The target was a bacterial type II toxin-antitoxin system mRNA interferase toxin of the RelE/StbE family.

Target sequence: MKAYEIQLSTRAKKQLKKLNPQIRDNIIPEIQKLATERFPNQFKHLTKHITADYRLRIGDYRVLYDVYDEDKVVLILVVGHRRDVYR

Starting binder, a minibinder: DEERLIEILRGAREDPASFASRLPEQAEALAEIIDQMAEKVRSGGVDTEAQRKALFRRFSEAIDAFSDEAGKIPGGRPAVKILKNAAWDLQ

This is the structural model for those sequences.
């Protein structure tokens, strides 16, 4: 009850598979932490965007995600380099 | 593949509540079909602009038709978001 379920969209799964393995190993644990801390220090609420409500910064990379409190779900929608994810 | 998706979308528009009840289990599979169709249209030898616009309109209408019903069931809201993201690439 205390942890949210982490779900990845098909798009986010493909993006993670394409990442350099060392970068992916840095990103996956930070995604997993969202299950117990949906809004860590490196998060940001995004305004006027279509893809996602929130983003998590991990170095030069970003994770775009939504939080569904009623469903207890964190949905990972986009994972990528900062120059690619806001488009 | 296109014909299958069109039939699924027609069913979703004809009976949104029935479709929405199964959506949490089906959303990723449907999103994958939409993603494959979007890639095929972008790389194909057809008039991709007109086809993309027509497909986006059909997906938007279908998604709108069942979004309210999906919001009433557990897992429905994230499922709708998954489909909206997949359809966005057709715009």
């Amino acid at each position: 009850m205390k942890a949210y379920e982490i779900q990845l969209s098909t798009r986010a799964k493909k993006q993670l598979k394409k990442l350099n393995p060392q970068i992916r190993d840095n990103i996956i644990p930070e995604i997993q932490k969202l299950a117990t801390e949906r809004f860590p220090n490196q998060f940001k609420h995004l305004t006027k965007h279509i893809t996602a409500d929130y983003r998590l910064r991990i170095g030069d990379y970003r994770v775009l995600y939504d939080v569904y409190d009623e469903d207890k779900v964190v949905l990972i929608l986009v994972v990528g380099h900062r120059r690619d994810v806001y488009r | 593949d296109e014909e299958r998706l069109i039939e699924i979308l027609r069913g979703a528009r004809e009976d949104p509540a029935s479709f929405a009840s199964r959506l949490p289990e089906q959303a990723e599979a449907l999103a994958e079909i939409i993603d494959q169709m979007a890639e095929k249209v972008r790389s194909g030898g057809v008039d991709t602009e007109a086809q993309r616009k027509a497909l986006f309109r059909r997906f938007s209408e279908a998604i709108d038709a069942f979004s309210d019903e999906a919001g009433k069931i557990p897992g429905g809201r994230p499922a709708v978001k998954i489909l909206k993201n997949a359809a966005w690439d057709l715009q």

All structures and binding outcomes here were computed, and none was measured.

## Variant 1: E32K + K81R + I82R

E32K + K81R + I82R loosened the binder's predicted hold on the target. In the starting design, E32 formed a salt bridge with target K14, and I82 rested on target L75. Binder K81 paired with target D66, hydrogen-bonded to the backbone of I50 and T51, and lay against L75 and L77.

The variant could not be placed reliably. Reversing a paired charge or adding charge beside a leucine could each have hurt, but the edits were not separated. The starting design remained the incumbent, the best so far.

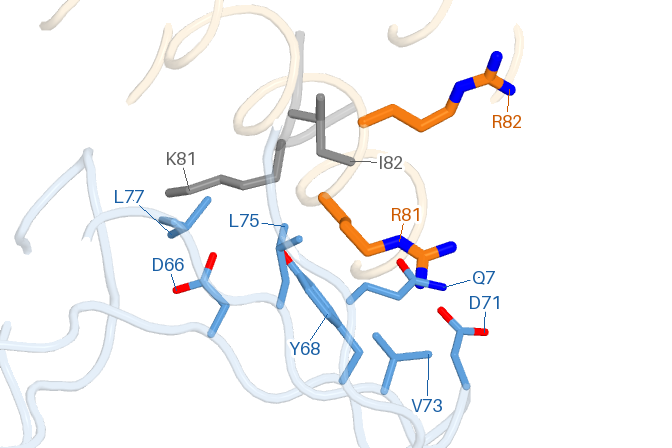
K81R and I82R near target D66, L75 and L77, with old side chains gray, new ones orange and target residues blue. These views use one predicted model apiece and draw its polar contacts as dashes; the text goes by what most predictions agree on, which may be fewer bonds.

## Variant 2: R77E

With R77E applied, predicted binding went down. R77, in the binder's fourth helix, had leaned on target Y68 and formed a salt bridge with E70. No dependable pose emerged, but glutamate would probably be repelled by that acidic target loop. The edit was dropped.

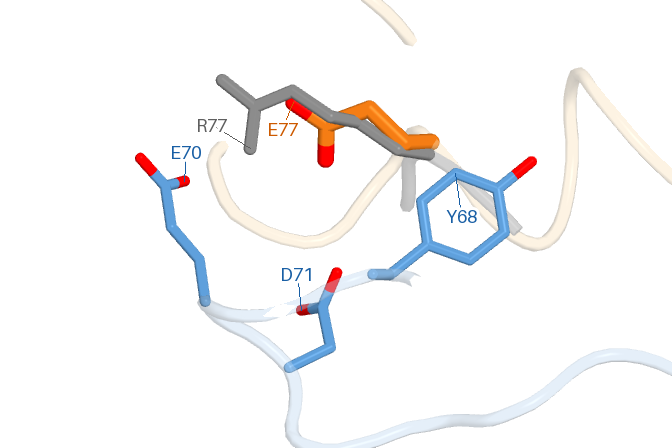
R77E laid onto the earlier design's pose, beside target Y68, E70 and D71.

## Variant 3: W88H

Computed binding strength for W88H seemed level with the incumbent. W88, further along the fourth helix, had covered target I50. Histidine offers a smaller, more polar ring, but its position was too uncertain to show whether the contact survived. Tryptophan stayed.

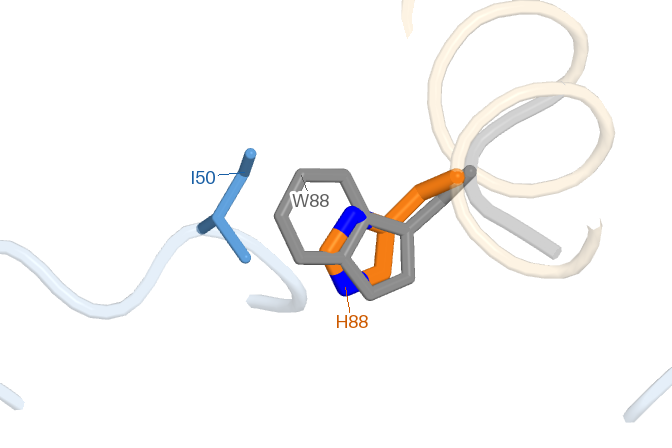
W88H beside target I50.

## Variant 4: R77Y

R77Y left the modelled grip looser than the incumbent's, with no trustworthy pose. Tyrosine could in principle stack against target Y68, but it cannot replace arginine's salt bridge to E70. Together with R77E, this suggested that the position needed positive charge, and arginine was retained.

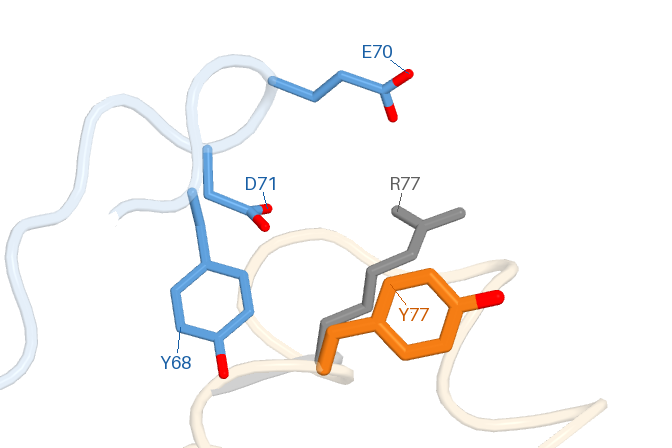
R77Y with target Y68, E70 and D71.

## Variant 5: P78E

When P78E was introduced, expected binding fell. Binder P78 had nestled against target Y68 and D71. The variant's placement was unresolved, though trading a compact nonpolar ring for an acid near D71 plausibly spoiled both fit and charge. Proline was kept.

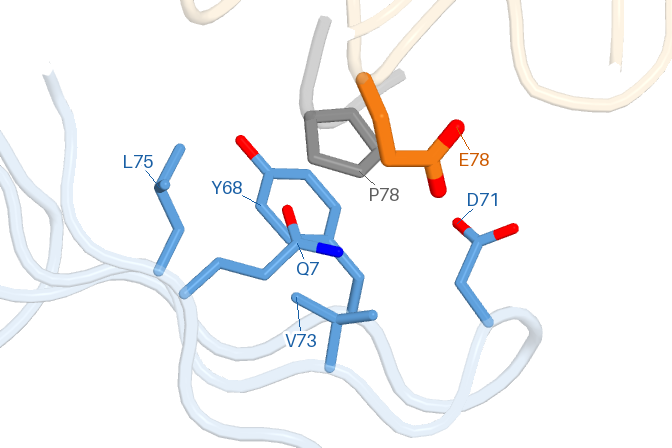
P78E superimposed on the earlier design's pose, near target Y68, D71 and L75.

## Variant 6: A79I

Predicted binding strength for A79I was far higher than for the incumbent. Neither alanine nor isoleucine at this fourth-helix position touched the target consistently, so direct contact did not explain the gain.

Elsewhere, binder E28 lost its salt bridge to target K13, and E32 and D35 lost theirs to K14. The first helix engaged instead: E7 paired with target K14 and D15 met S9, although binder R10 also came near the like-charged K14. The larger side chain may have altered the binder's internal packing and thus which helix faced the target. This variant became the incumbent.

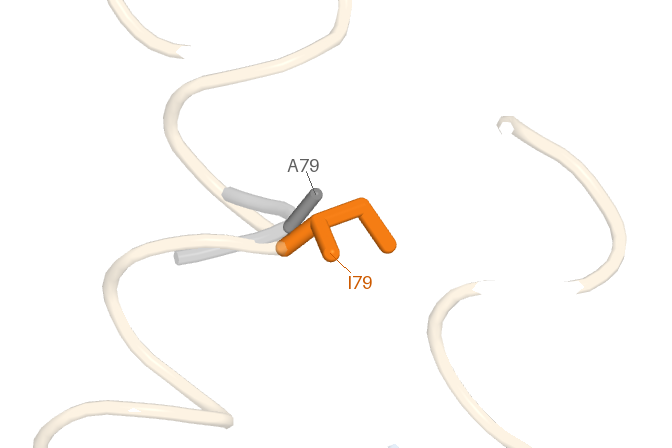
A79I, with no target residue close enough to be drawn.

## Variant 7: E14P + K81R + I82H

E14P + K81R + I82H made the computed hold much looser. Binder E14 had only grazed target T10, K81 still had its original partners, and I82 lay against target S9 and L75.

No reliable complex was obtained. Proline could have distorted the first helix, while arginine and histidine could have fitted poorly on the target's leucines. Blame could not be assigned to any one edit, and all were discarded.

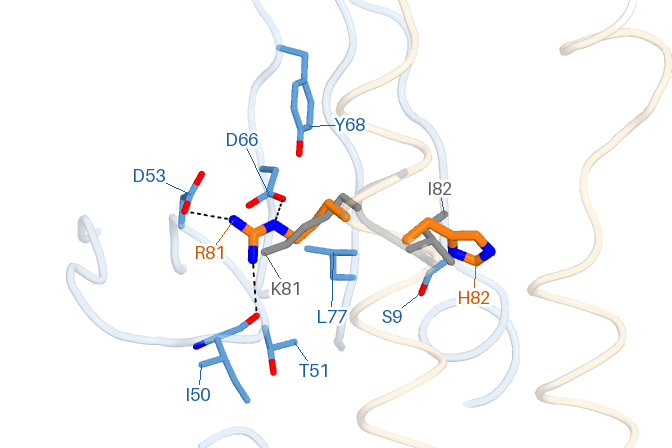
K81R and I82H near target S9, I50, T51, D66 and L77.

## Variant 8: W88H

With W88H applied to the A79I design, predicted binding dropped sharply. W88 had again rested on target I50, and the histidine variant had no settled position. Reduced nonpolar coverage might have mattered, but the contacts did not explain why the same edit had been neutral earlier. The incumbent stood.

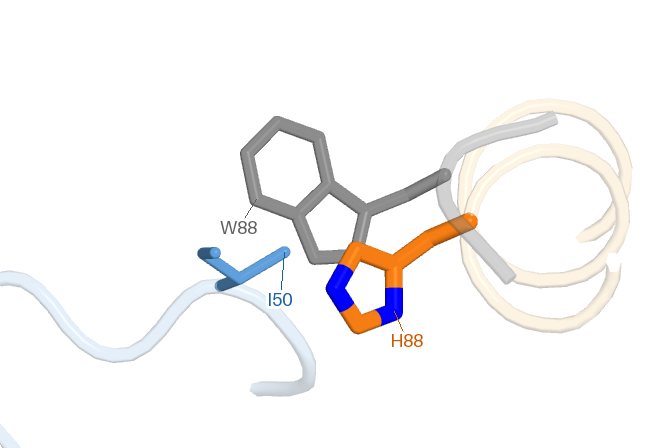
W88H next to target I50.

## Variant 9: K81Y

Modelled binding strength for K81Y was far below the incumbent's. Lysine had done two jobs, laying its hydrocarbon stem on target L75 and L77 while its charged tip reached D66 and the backbone of I50 and T51. Although the new pose was uncertain, a rigid, neutral ring seemed unlikely to do both. Lysine remained.

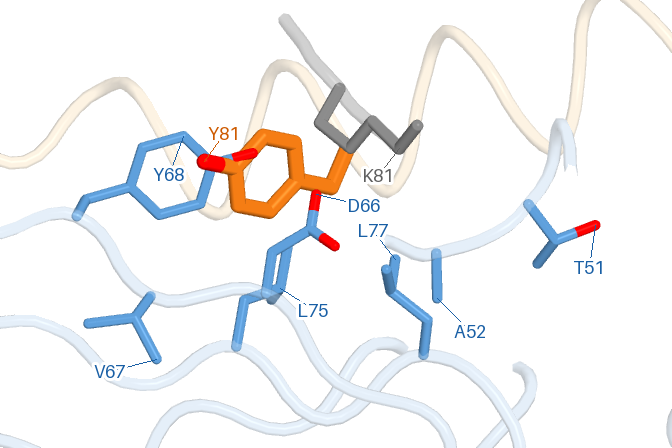
K81Y overlaid on the earlier design's pose, among target T51, D66, L75 and L77.

## Variant 10: D15E

D15E greatly weakened the predicted hold. D15, in the binder's first helix, had sat against target S9 and T10, hydrogen-bonding to both the backbone and side chain of T10. Glutamate preserves the charge but is one carbon longer, so it probably overshot that arrangement. No credible pose was available to confirm this, and the edit was set aside.

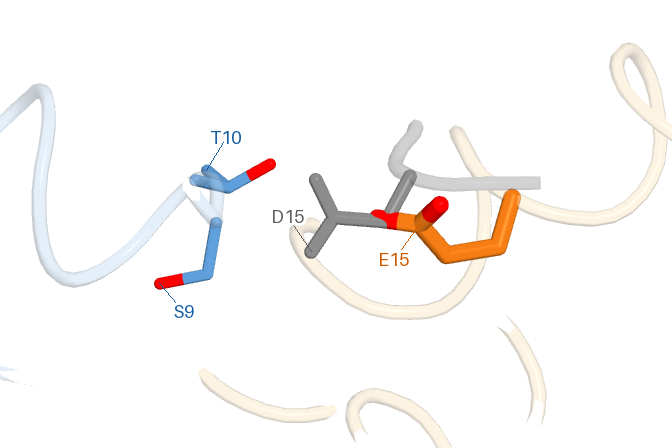
D15E beside target S9 and T10.

## Variant 11: G11D

Once G11D was added, computed binding went up. Glycine in the binder's first helix had only brushed target T10. Aspartate pressed against T10 and formed a salt bridge with K14, while binder R10 no longer approached that lysine. Better charge matching likely outweighed the loss of D15's contact with target S9. G11D joined A79I in the incumbent.

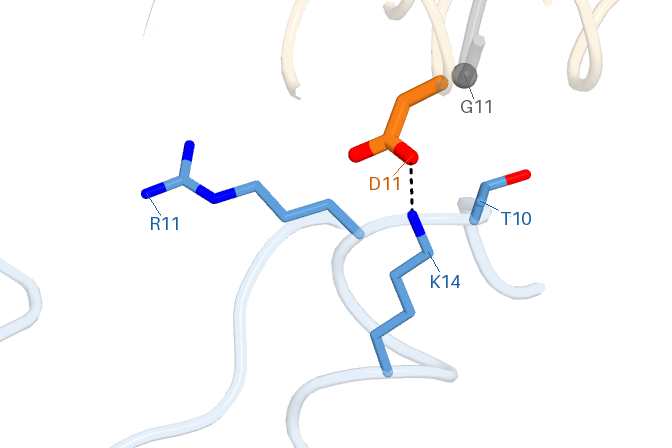
G11D with target T10, R11 and K14.

## Variant 12: W88H

Expected binding strength for W88H was much lower than for this new incumbent. Tryptophan had still been in contact with target I50, whereas the histidine variant could not be positioned with confidence. The stronger design with G11D apparently did not make up for the smaller ring, and W88 was retained.

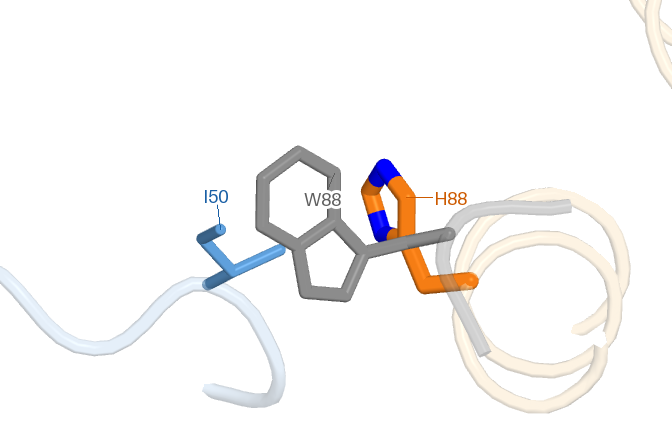
W88H and target I50.

## Variant 13: R77K

R77K left the predicted hold about as it was. In this incumbent, arginine contacted target Y68 and formed salt bridges with both E70 and D71. Lysine kept Y68 and E70 but gave up D71. Unlike glutamate and tyrosine, it preserved a positive tip on a flexible stem, which appeared sufficient. The incumbent was unchanged.

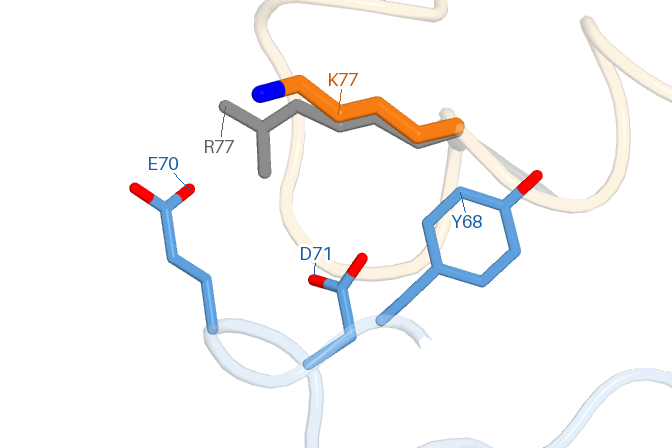
R77K beside target Y68, E70 and D71.

## Variant 14: F19L + I73V + R77K

With F19L + I73V + R77K applied, modelled binding rose. Binder positions 19, in the first helix, and 73, in a loop, had no persistent target contact before or after. K77 again kept target Y68 and E70 without D71.

Since R77K alone had been neutral, the smaller nonpolar residues may have helped through the binder's own packing. The contacts did not explain the gain, and neither edit was isolated. All three were carried forward.

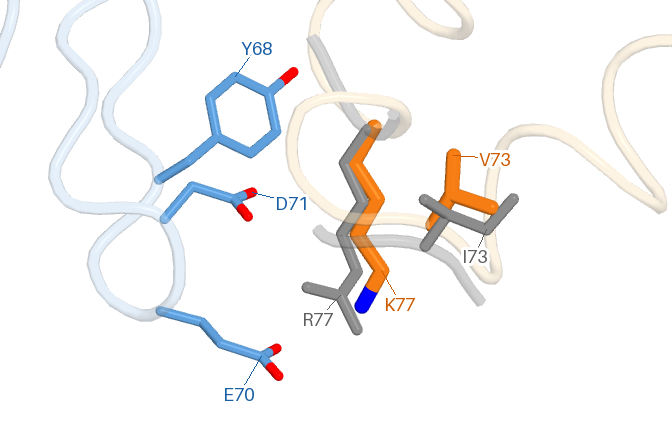
R77K and I73V, with target Y68, E70 and D71.

## Variant 15: K81I

Predicted binding strength for K81I fell far short of the incumbent's. K81 no longer paired with target D66, but it still lay on L75 and L77 and hydrogen-bonded to the backbone of I50. The variant gave no dependable pose. Isoleucine is shorter and has no side-chain donor, so, as with tyrosine, nonpolar bulk apparently could not replace lysine's reach and amino group. The edit was rejected.

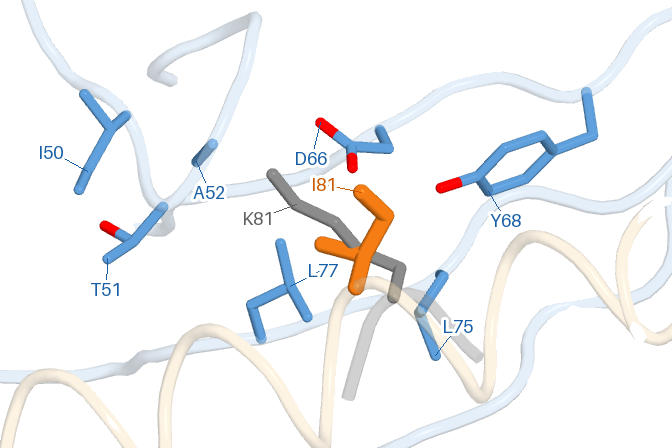
K81I among target I50, D66, L75 and L77.

## Variant 16: W88H

W88H left the computed grip roughly unchanged. Here histidine lay against target I50, just as tryptophan had. The smaller ring could therefore serve in some backgrounds, although the contacts did not reveal what distinguished them. With no gain, tryptophan stayed.

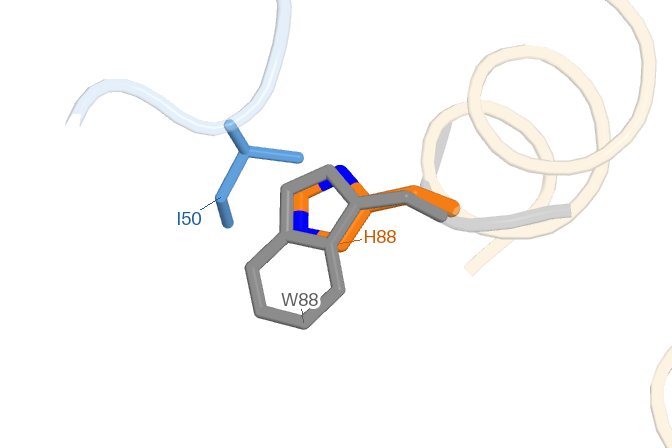
W88H alongside target I50.

## Variant 17: G75R + I79F + I82V

When G75R + I79F + I82V was applied, predicted binding dropped steeply. Binder G75, in a loop, had skimmed target D71, I79 had lightly touched Q7, and I82 had rested on S9 and L75.

The variant's placement was unreliable. Arginine might have strained the loop, phenylalanine might have crowded the core, and valine might have covered L75 less well. These possibilities were not separated, and none of the edits was kept.

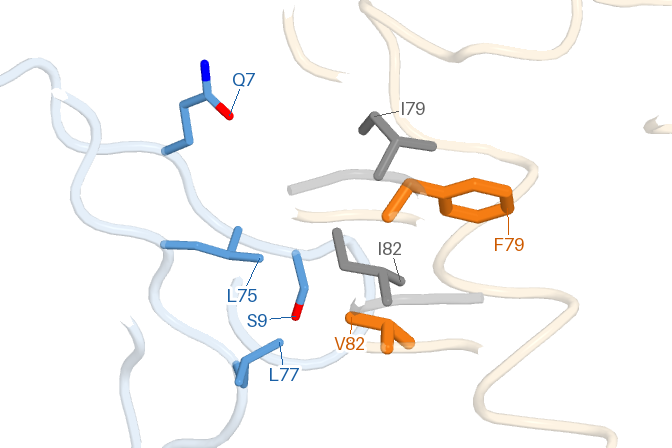
I82V and I79F near target Q7, S9, L75 and L77.

## What the predictions favored

The best design was variant 14, carrying G11D + F19L + I73V + R77K + A79I. Its interface was modelled with confidence, and its predicted binding was far stronger than the starting design's.

Final sequence: DEERLIEILRDAREDPASLASRLPEQAEALAEIIDQMAEKVRSGGVDTEAQRKALFRRFSEAIDAFSDEAGKVPGGKPIVKILKNAAWDLQ

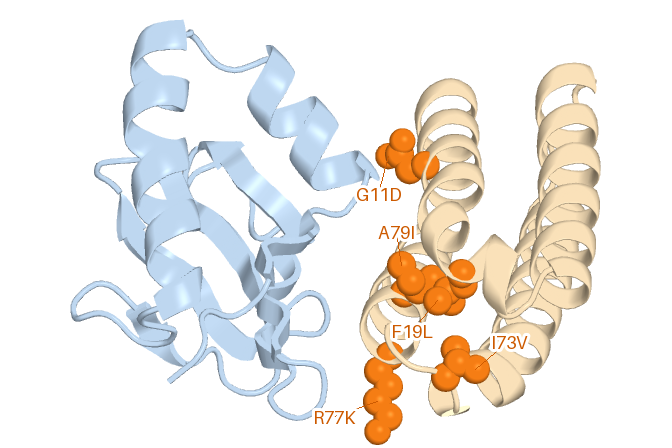
The final complex, with the target pale blue, the binder pale orange and side chains that differ from the start as orange spheres.

The predictions favored two helices on this target. On the binder's first helix, short acids worked: D11 paired with target K14, and D15 hydrogen-bonded to T10, which E14 also touched.

On the fourth helix, position 77 suited lysine or arginine facing target Y68 and E70. Nonpolar P78 and I82 covered target L75, while K81 crossed L75 and L77 to reach the backbone of I50. Binder N85 hydrogen-bonded to the backbone of target T51, and D89 paired with R11, though neither was varied. Tryptophan at 88 was the more dependable partner for target I50. Isoleucine at 79 gave a large predicted gain, probably indirectly.

The predictions argued against acids at binder positions 77 and 78, removing the positive charge at 77, replacing K81 with tyrosine or isoleucine, and lengthening D15.